# Substitutions in a nanobody against Axin interactor, dorsalization-associated protein

The target was Axin interactor, dorsalization-associated protein, from Boreoeutheria.

Target sequence, possibly a single domain: MTLLTIRIEKIGLKDAGQCIDPYITVSVKDLNGIDLTPVQDTPVASRKEDTYVHFNVDIEIQKHVEKLTKGAAIFFEFKHYKPKKRFTSTKWFAFMEMDEIKPGANCNRTVQETH

Starting nanobody, numbered sequentially along the chain: QVQLVESGGGSVQPGGSLRLSCVVSGYSISTFQIGWFRQVPGKGLEWVSGIHVKRGRTYYADSVKGRFTISQDNAKNTVYLQMNSLKPEDTAMYYCAAKSDSSTDDDGDLYWGKGTQVTVSS

Predicted starting complex, target first:
């Protein structure tokens, strides 16, 4: 039986260097949006640039690929802490359907805000 | 340029319904994953619902499952959020956001609307 590993290399965001304690949450959802796996957090990223947050981490999905229902998707949220407001907020998201995943796939994301 | 415009917000009593619209211009919605987020003043954005437009797959946060329905109309380049059985805790500014549908090796563009207010009060 096969476990899927997703490599999250970097996320591109406007003002990425201003993000405090940035991390990614990862979960697998079925067709109805119900979590098939526990939500997993990446470690907080420490390497930031003006437009990128670099994670370079592997996330092992906590369910064998053969046991995932057809149409399952991986849900990603980028979260960061706003210390003046004292809460964590989502700044980016993505759904990646399981049947779109290529062998050796990595998750690279860039967020651009249009003025 | 890609633009997102939300509409359909307003004031309702608890138990009421509203239908939000997110009209996209500049590109076909079929090139995006689209999500609804909400924000109460003084709190961060909370994901509410999402749709993978090309595949027609829909996703919901646990707090809204069974009450909210996300849908699409490709001819109008629009995504909807039907909100039923509204509660005071659903009061928030609602935003739609579009992200390019891309592989794991691609950078994606993310676009945000300006938001539409939903107020649920007795």
């Amino acid at each position: 039986m096969t476990l899927l590993t997703i490599r999250i290399e970097k996320i591109g965001l406007k003002d990425a260097g201003q993000c405090i304690d940035p991390y990614i949450t990862v979960s697998v959802k079925d067709l109805n949006g119900i979590d098939l796996t526990p939500v997993q957090d990446t470690p907080v990223a420490s390497r930031k640039e003006d437009t990128y947050v670099h994670f370079n981490v592997d996330i092992e999905i906590q369910k064998h690929v053969e046991k995932l229902t057809k149409g399952a998707a991986i849900f990603f949220e980028f979260k960061h802490y706003k210390p003046k407001k004292r809460f964590t907020s989502t700044k980016w998201f993505a759904f990646m359907e399981m049947d779109e995943i290529k062998p050796g796939a990595n998750c690279n994301r860039t967020v651009q805000e249009t003025h | 340029q890609v633009q997102l415009v939300e509409s359909g917000g307003g004031s309702v009593q608890p138990g009421g319904s509203l239908r939000l619209s997110c009209v996209v211009s500049g590109y076909s919605i079929s090139t995006f994953q689209i999500g609804w987020f909400r924000q109460v003043p003084g709190k961060g954005l909370e994901w509410v619902s999402g749709i993978h437009v090309k595949r027609g797959r829909t996703y919901y946060a646990d707090s809204v499952k069974g009450r909210f329905t996300i849908s699409q109309d490709n001819a109008k380049n629009t995504v909807y959020l039907q909100m039923n059985s509204l509660k005071p805790e659903d009061t928030a500014m609602y935003y739609c956001a579009a992200k390019s549908d891309s592989s794991t090796d691609d950078d994606g563009d993310l676009y945000w609307g300006k938001g539409t207010q939903v107020t649920v009060s007795s």

All structures and binding effects here were computed rather than measured, and would need testing by experiment.

## Thr58→Ile and Lys99→Glu

The nanobody's Thr58, in CDR2, only grazed target Leu31, while its Lys99, in CDR3, lay against target Trp92, Phe93 and Ala94. The mutant was inferior by the score to the starting design, which remained the incumbent, or best design so far. It had no reliable pose. Lysine's long hydrocarbon stem suits aromatic neighbours, and a shorter, acidic side chain may have served them poorly.

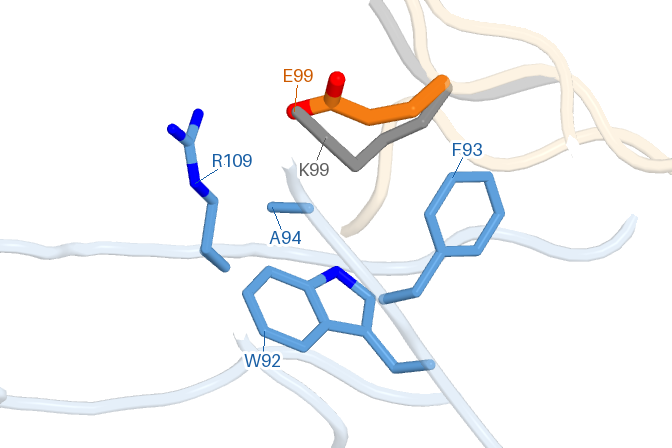
Lys99→Glu near target Trp92, Phe93 and Ala94, with the old side chain gray, the new one orange and target residues blue. Dashes in these pictures mark polar contacts in a single prediction; only those that persist from model to model count as bonds in the text.

## Gly35→Met and Gly108→Val

Two nanobody glycines were replaced: Gly35 in CDR1, which brushed target Phe93, and Gly108 in CDR3, which brushed target Thr110 and Val111. This mutant scored as inferior to the incumbent and could not be placed with confidence. Glycine fits tight spaces and unusual backbone angles, so either larger residue might have caused strain.

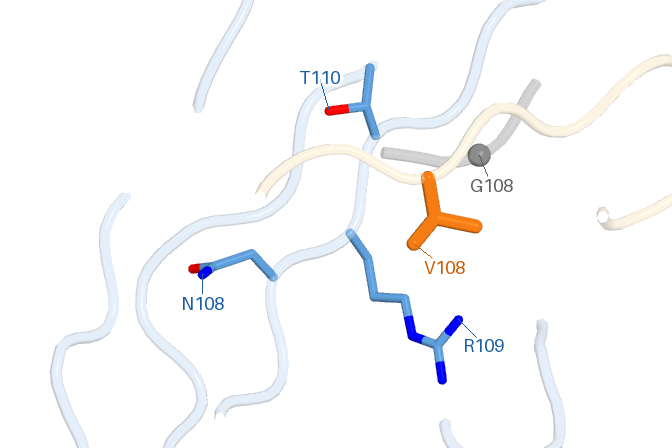
Gly108→Val near target Asn108, Arg109 and Thr110.

## Gln33→Glu and Thr104→Arg

Gln33 of CDR1 rested on target Phe95 and hydrogen-bonded to its backbone. Thr104 of CDR3 had no lasting contact. By the score, the pair of substitutions was inferior, and no dependable pose emerged. Glutamate would put a charge beside an aromatic ring and remove a hydrogen-bond donor, although the arginine could also have been responsible.

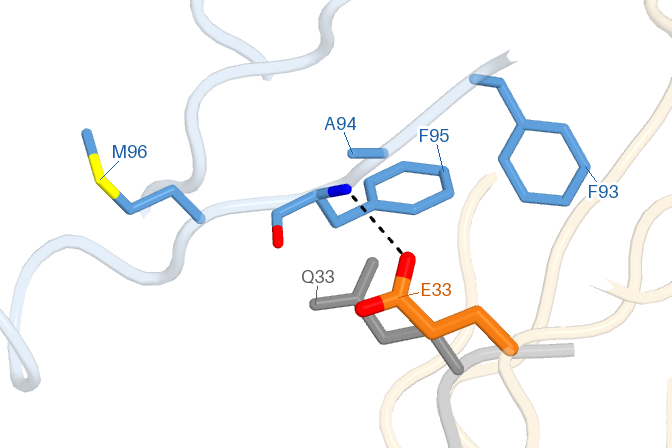
Gln33→Glu near target Phe93, Ala94, Phe95 and Met96.

## Lys54→Arg and Arg57→Lys

In CDR2, Lys54 made no steady contact. Arg57 packed against target Leu31 and Gly71, hydrogen-bonded to the Gly71 backbone and formed a salt bridge with target Glu97. The exchange proved inferior by the score and left the pose uncertain. Net charge was unchanged, which suggests that shape mattered: lysine lacks arginine's flat guanidinium group, with its several donors.

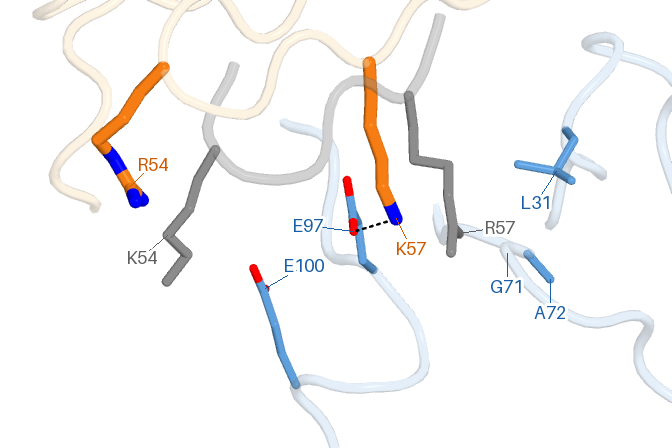
Arg57→Lys and Lys54→Arg near target Leu31, Gly71, Glu97 and Glu100.

## His52→Asn and Asp106→Glu

His52 of CDR2 leaned on target Glu97, and Asp106 of CDR3 had no consistent partner. The mutant was superior by the score and became the incumbent, carrying both substitutions forward. Asn52 now hydrogen-bonded to target Glu97, while Glu106 still lacked a steady contact. A small amide donor is a good match for a carboxylate and was the likelier source of the gain, though it was not tested alone.

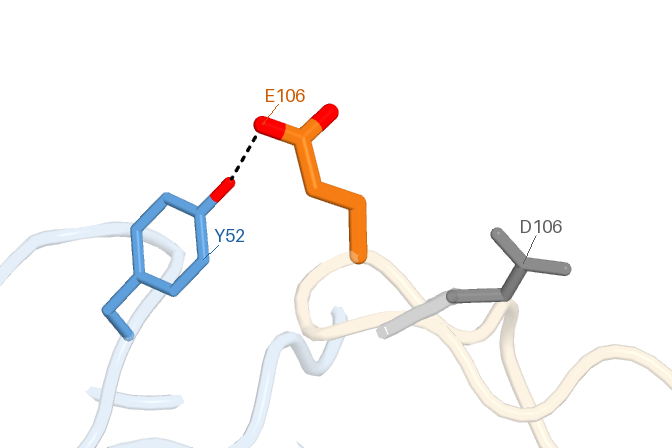
Asp106→Glu with target Tyr52.

## Ile34→Tyr and Glu106→Gly

Ile34 of CDR1 made only glancing contact with target Phe93, and the nanobody's Glu106 had no regular partner. The score marked this mutant as inferior. Tyr34 came no closer to engaging Phe93, Gly106 merely skimmed target Arg109, Thr110 and Val111, and the nanobody's Gln33 lost its packing on Phe93. Tyrosine may have disturbed CDR1, or glycine loosened CDR3.

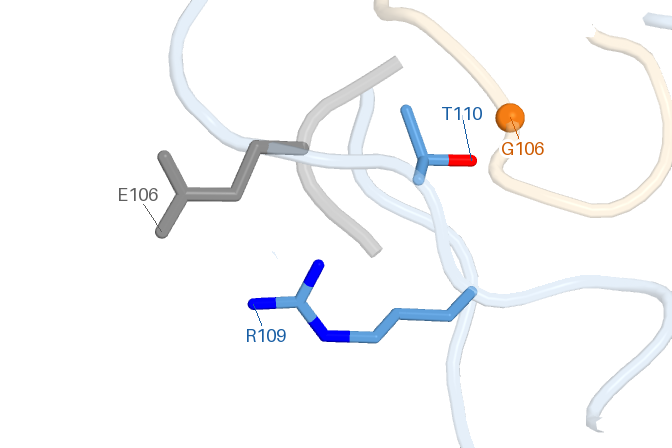
Glu106→Gly near target Arg109 and Thr110.

## Asp101→Asn and Asp105→Phe

Both aspartates belonged to CDR3. Asp101 sat near the like charge of target Glu100, and Asp105 grazed target Gln112 and Glu113. The resulting mutant, superior by the score, took over as the incumbent.

Asn101 had no steady contact, but the like-charge pairing was gone. Phe105 settled among target Ile8, Ile11, Phe76, Trp92, Met96 and Arg109, and its backbone hydrogen-bonded to target Gly12 and Asn108. The nanobody's Tyr59 also gained contacts with target Asp30 and Gly71. Burying a ring in a largely hydrophobic pocket probably helped, as may the relief of repulsion.

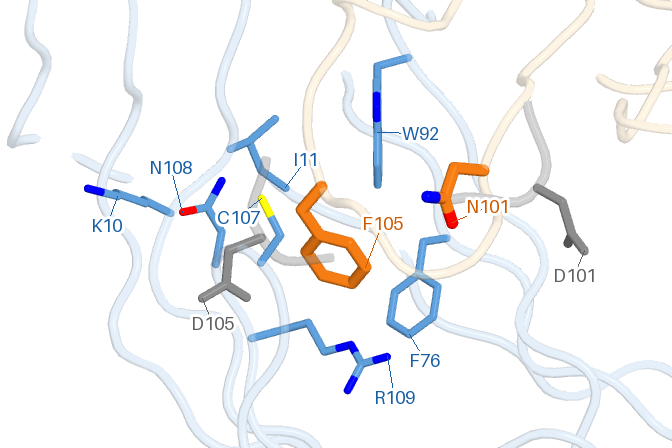
Asp105→Phe and Asp101→Asn near target Ile11, Phe76, Trp92 and Arg109.

## Asn52→Tyr and Ala97→His

The nanobody's Asn52 packed on and hydrogen-bonded to target Glu97, while its Ala97, in CDR3, touched target Phe93. The mutant was far inferior by the score. Tyr52 reached target Phe95, Glu97 and Glu100, hydrogen-bonding to Glu100 instead of Glu97, and His97 stayed on Phe93. Elsewhere, nanobody Lys99 left Phe93, and framework Leu45 lost its backbone bond to target Ser89. The larger side chains may have crowded their neighbours.

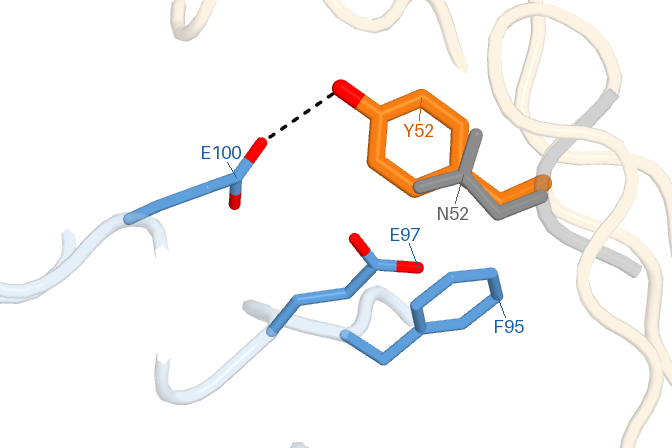
Asn52→Tyr near target Phe95, Glu97 and Glu100.

## Arg57→His and Ala97→Met

In the incumbent, Arg57 lay against target Leu31, Gly71 and Glu97 and formed salt bridges with target Glu97 and Asp99. Nanobody Ala97 touched target Phe93. Changing both gave a far inferior score. His57 kept Leu31 and hydrogen-bonded to Glu97 but made neither salt bridge, as expected of a shorter, mostly neutral residue. Met97 met Phe93 while nanobody Lys99 and Leu110 lost it, again suggesting crowding.

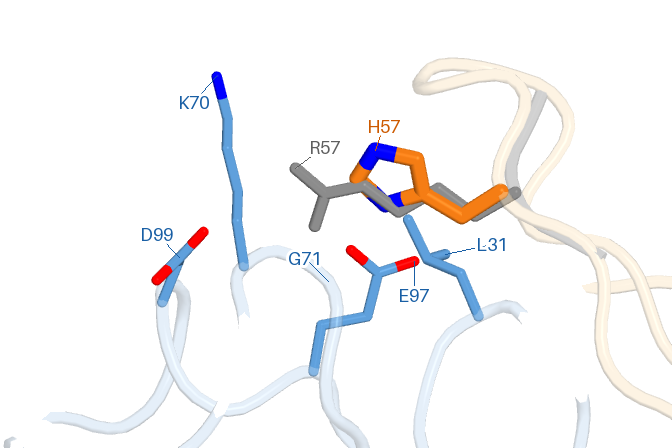
Arg57→His near target Leu31, Gly71, Glu97 and Asp99.

## Arg55→Val and Phe105→Leu

Arg55 of CDR2 formed salt bridges with target Glu97, Asp99 and Glu100, and Phe105 of CDR3 occupied the hydrophobic pocket. The mutant ranked as inferior to the incumbent. Val55 only brushed Glu97, and Leu105 lay outside the pocket, grazing target Glu113 and Thr114. Hydrophobicity alone apparently did not secure that site, but the lost salt bridges could equally explain the decline.

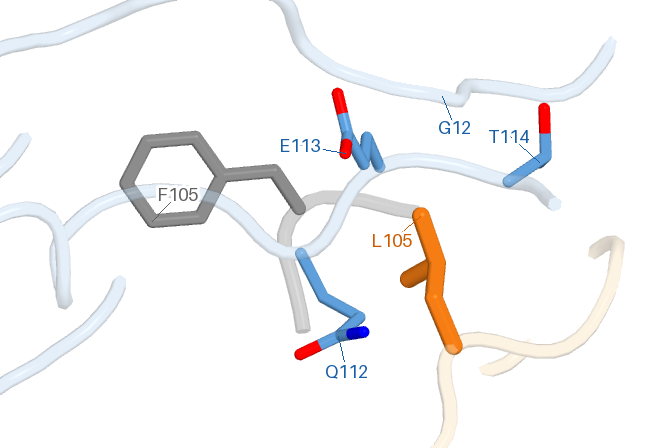
Phe105→Leu near target Gly12, Gln112, Glu113 and Thr114.

## Gln33→Val and Ser102→Pro

The nanobody's Gln33 still packed on target Phe95 and bonded to its backbone, while Ser102 of CDR3 lightly touched target Ala94, Phe95 and Met96. By the score this mutant was superior, and it replaced the incumbent.

Val33 kept the packing without the hydrogen bond, and Pro102 made a backbone-to-backbone bond with Phe95. Nanobody Phe105 added target Ala94 and Asn108 to its contacts, although nanobody Lys99 lost Ala94. Proline may have stiffened the loop in a useful shape, with valine supplying a nonpolar neighbour for the Phe95 ring.

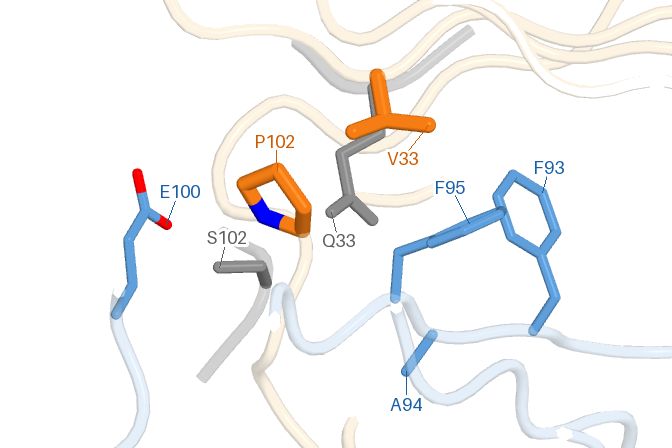
Gln33→Val and Ser102→Pro near target Phe93, Ala94, Phe95 and Glu100.

## Arg57→Lys and Phe105→Thr

The nanobody's Arg57 combined packing on target Leu31 and Gly71 with salt bridges to target Glu97 and Asp99, and its Phe105 filled the pocket. The score put the mutant far below the incumbent. Its pose shifted, with Lys57 retaining the salt bridges but not the packing, and Thr105 scarcely reaching target Arg109. Nanobody Tyr59 also lost target Lys29, Asp30 and Leu31. Threonine was probably too small and polar to anchor CDR3.

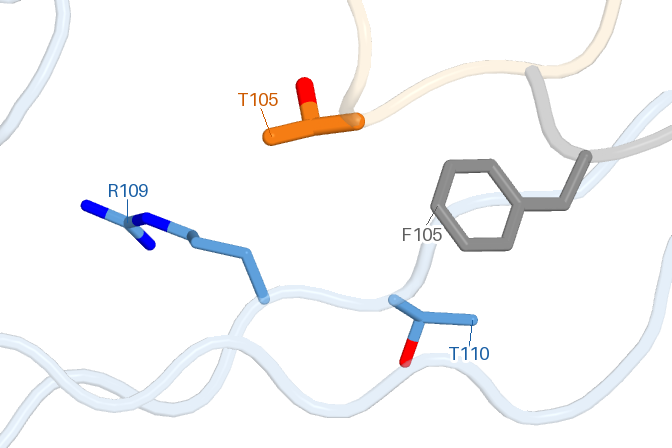
Phe105→Thr near target Arg109 and Thr110.

## Val33→Thr and Arg55→Leu

Val33 of the nanobody sat on target Phe95, and its Arg55 paired with target Glu97, Asp99 and Glu100. This mutant was far inferior by the score. Thr33 kept its contact, whereas Leu55 packed on Glu97 with no charge to offer. The backbone bond from nanobody Pro102 to Phe95 also disappeared. As with valine at position 55, leaving the acidic patch without this cation was a plausible cost.

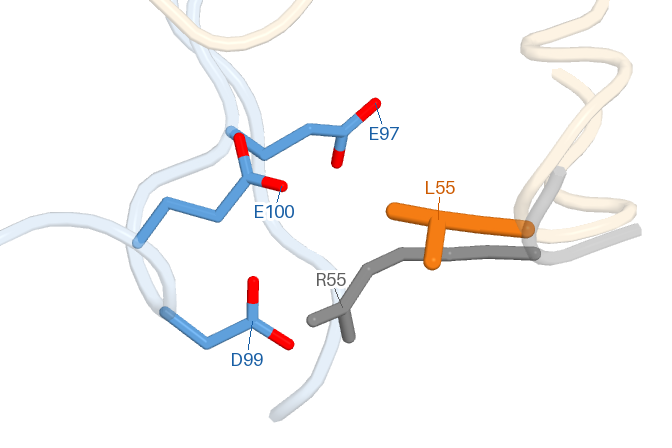
Arg55→Leu near target Glu97, Asp99 and Glu100.

## Asn52→Phe and Thr58→Leu

Within CDR2, Asn52 hydrogen-bonded to target Glu97, and Thr58 skimmed target Asp30 and Leu31. A far inferior score followed. Phe52 packed on target Phe95, and Leu58 made backbone bonds with target Leu31 and Gly33. However, position 52 and nanobody Tyr59 both lost their hydrogen bonds to Glu97. The new contacts seemingly did not compensate for depriving that carboxylate of donors.

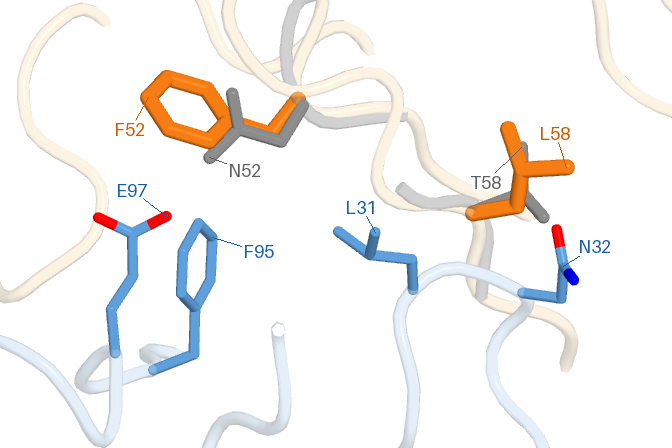
Thr58→Leu and Asn52→Phe near target Leu31, Asn32, Phe95 and Glu97.

## Tyr59→Phe and Asp107→Tyr

Tyr59 of CDR2 packed on target Lys29, Asp30, Leu31, Ala73 and Phe95 and hydrogen-bonded to target Gly71 and Glu97. Asp107 of CDR3 engaged target Gly12, Leu13 and Lys14, including a salt bridge to Lys14, though it lay near acidic target Asp15. The mutant came out far inferior by the score. Phe59 retained only Ala73 and Phe95, and Tyr107 touched target Thr51 instead of its former partners. Both the hydroxyl and the carboxylate had probably helped position their loops.

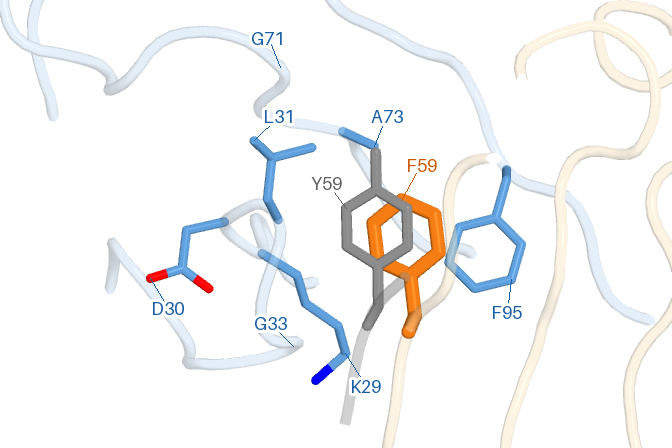
Tyr59→Phe near target Lys29, Asp30, Leu31, Gly71, Ala73 and Phe95.

## Phe105→Tyr and Leu110→Tyr

In CDR3, Phe105 was lodged in the pocket, and Leu110 lay against target Trp92 and Phe93. The double tyrosine mutant was far inferior by the score and had no trustworthy pose. The pocket may not have accommodated a hydroxyl, or the ring at position 110 may have been too bulky.

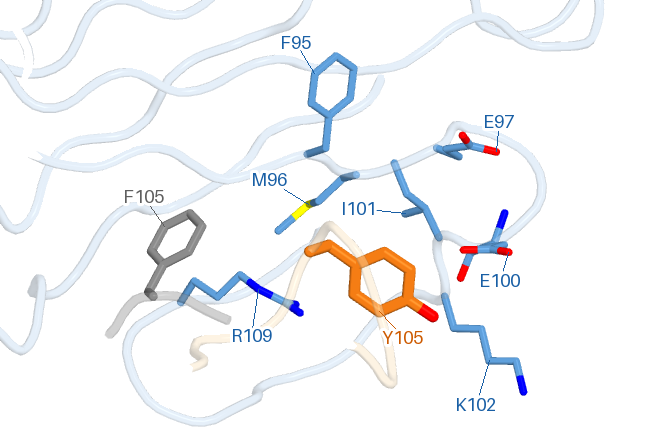
Phe105→Tyr near target Phe95, Met96, Glu100 and Arg109.

## Pro102→Trp and Phe105→Asp

The nanobody's Pro102 shared a backbone bond with target Phe95, and its Phe105 held the pocket. By the score, replacing them was far inferior. The pose moved: Trp102 packed on Phe95 without the backbone bond, and Asp105 formed a salt bridge with target Arg109 but gave up the hydrophobic contacts. An ion pair was evidently a poor replacement for a buried ring, although losing proline may have contributed.

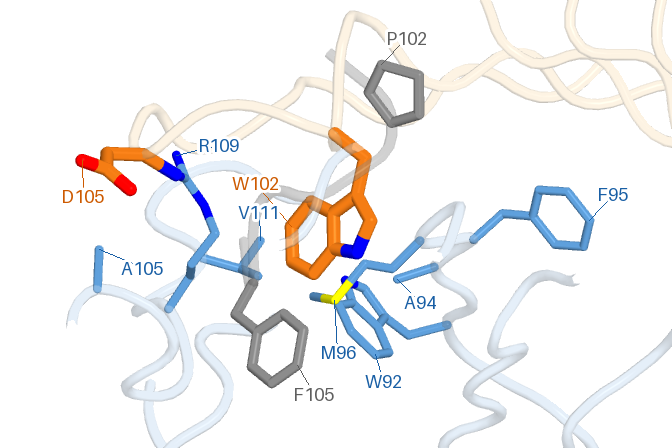
Phe105→Asp and Pro102→Trp near target Trp92, Phe95, Met96 and Arg109.

## Tyr59→Pro and Leu110→Tyr

Nanobody Tyr59 spanned the target surface from Lys29 to Phe95 and Glu97, while nanobody Leu110 rested on target Trp92 and Phe93. The mutant scored as far inferior, and its placement was unresolved. Proline removed both ring and hydroxyl and could have distorted the backbone. Tyr110, now present in two mutants without a reliable pose, was also suspect.

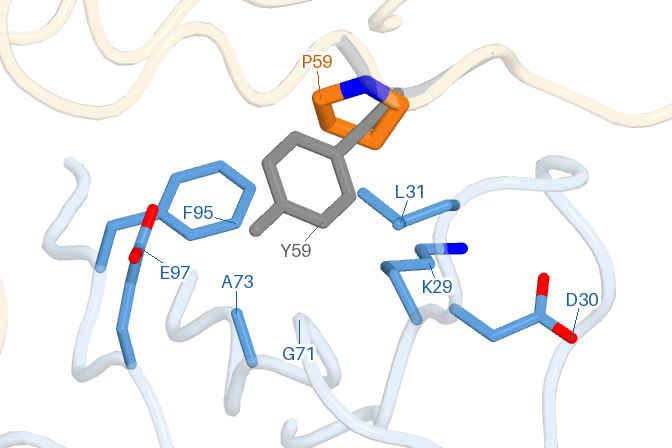
Tyr59→Pro near target Lys29, Leu31, Gly71, Ala73, Phe95 and Glu97.

## Lys99→Asp and Ser103→Glu

In CDR3, Lys99 packed on target Trp92 and Phe93, and the backbone of Ser103 hydrogen-bonded to target Arg109. The score rated this mutant far inferior, and no convincing pose was found. Like glutamate before it, aspartate at position 99 probably suited the aromatic surface poorly, and the added negative charge may have been repelled by target Glu100.

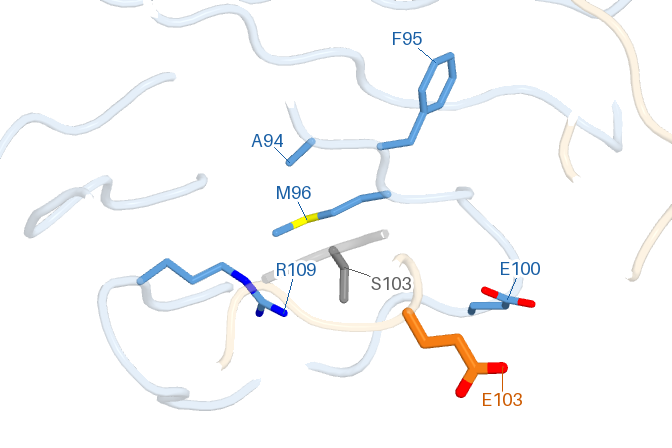
Ser103→Glu near target Phe95, Met96, Glu100 and Arg109.

## The resulting design and the target's preferences

The best design overall carried Gln33→Val, His52→Asn, Asp101→Asn, Ser102→Pro, Asp105→Phe and Asp106→Glu. It was far superior to the start by the score, with a confidently predicted interface.

Final nanobody: QVQLVESGGGSVQPGGSLRLSCVVSGYSISTFVIGWFRQVPGKGLEWVSGINVKRGRTYYADSVKGRFTISQDNAKNTVYLQMNSLKPEDTAMYYCAAKSNPSTFEDGDLYWGKGTQVTVSS

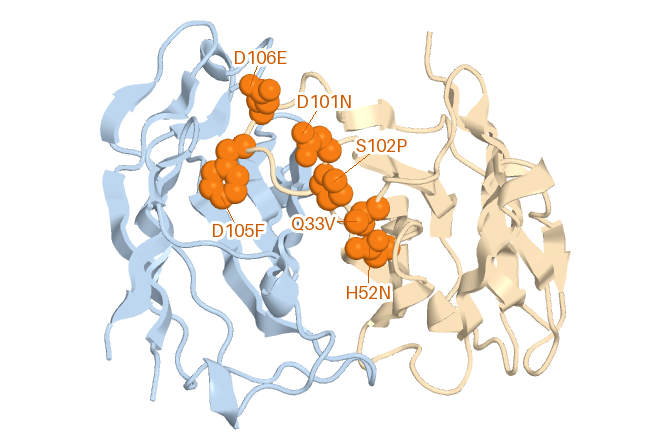
The whole final complex, with the target pale blue, the nanobody pale orange and side chains that differ from the start as orange spheres.

Because substitutions came in pairs, individual preferences remained inferences. The predictions favored phenylalanine at nanobody position 105, in the pocket lined by target Ile8, Ile11, Phe76, Trp92 and Met96. Around it they favored proline at 102, neutral asparagine at 101 and an aspartate at 107 facing target Lys14.

The target's acidic Glu97, Asp99 and Glu100 were best met by nanobody arginines at 55 and 57 and a small donor, asparagine, at 52. Nanobody Tyr59 linked that patch to target Lys29 through Leu31, using both ring and hydroxyl. The target's aromatic Trp92, Phe93 and Phe95 suited the nonpolar surfaces of nanobody Val33, Ala97, Leu110, framework Phe37 and the stem of Lys99.

The predictions disfavored mutants with acids at nanobody positions 33 or 99, bulky residues at 52, 97 or 110, or replacements for Arg55, Arg57, Tyr59 or Phe105, even chemically similar ones.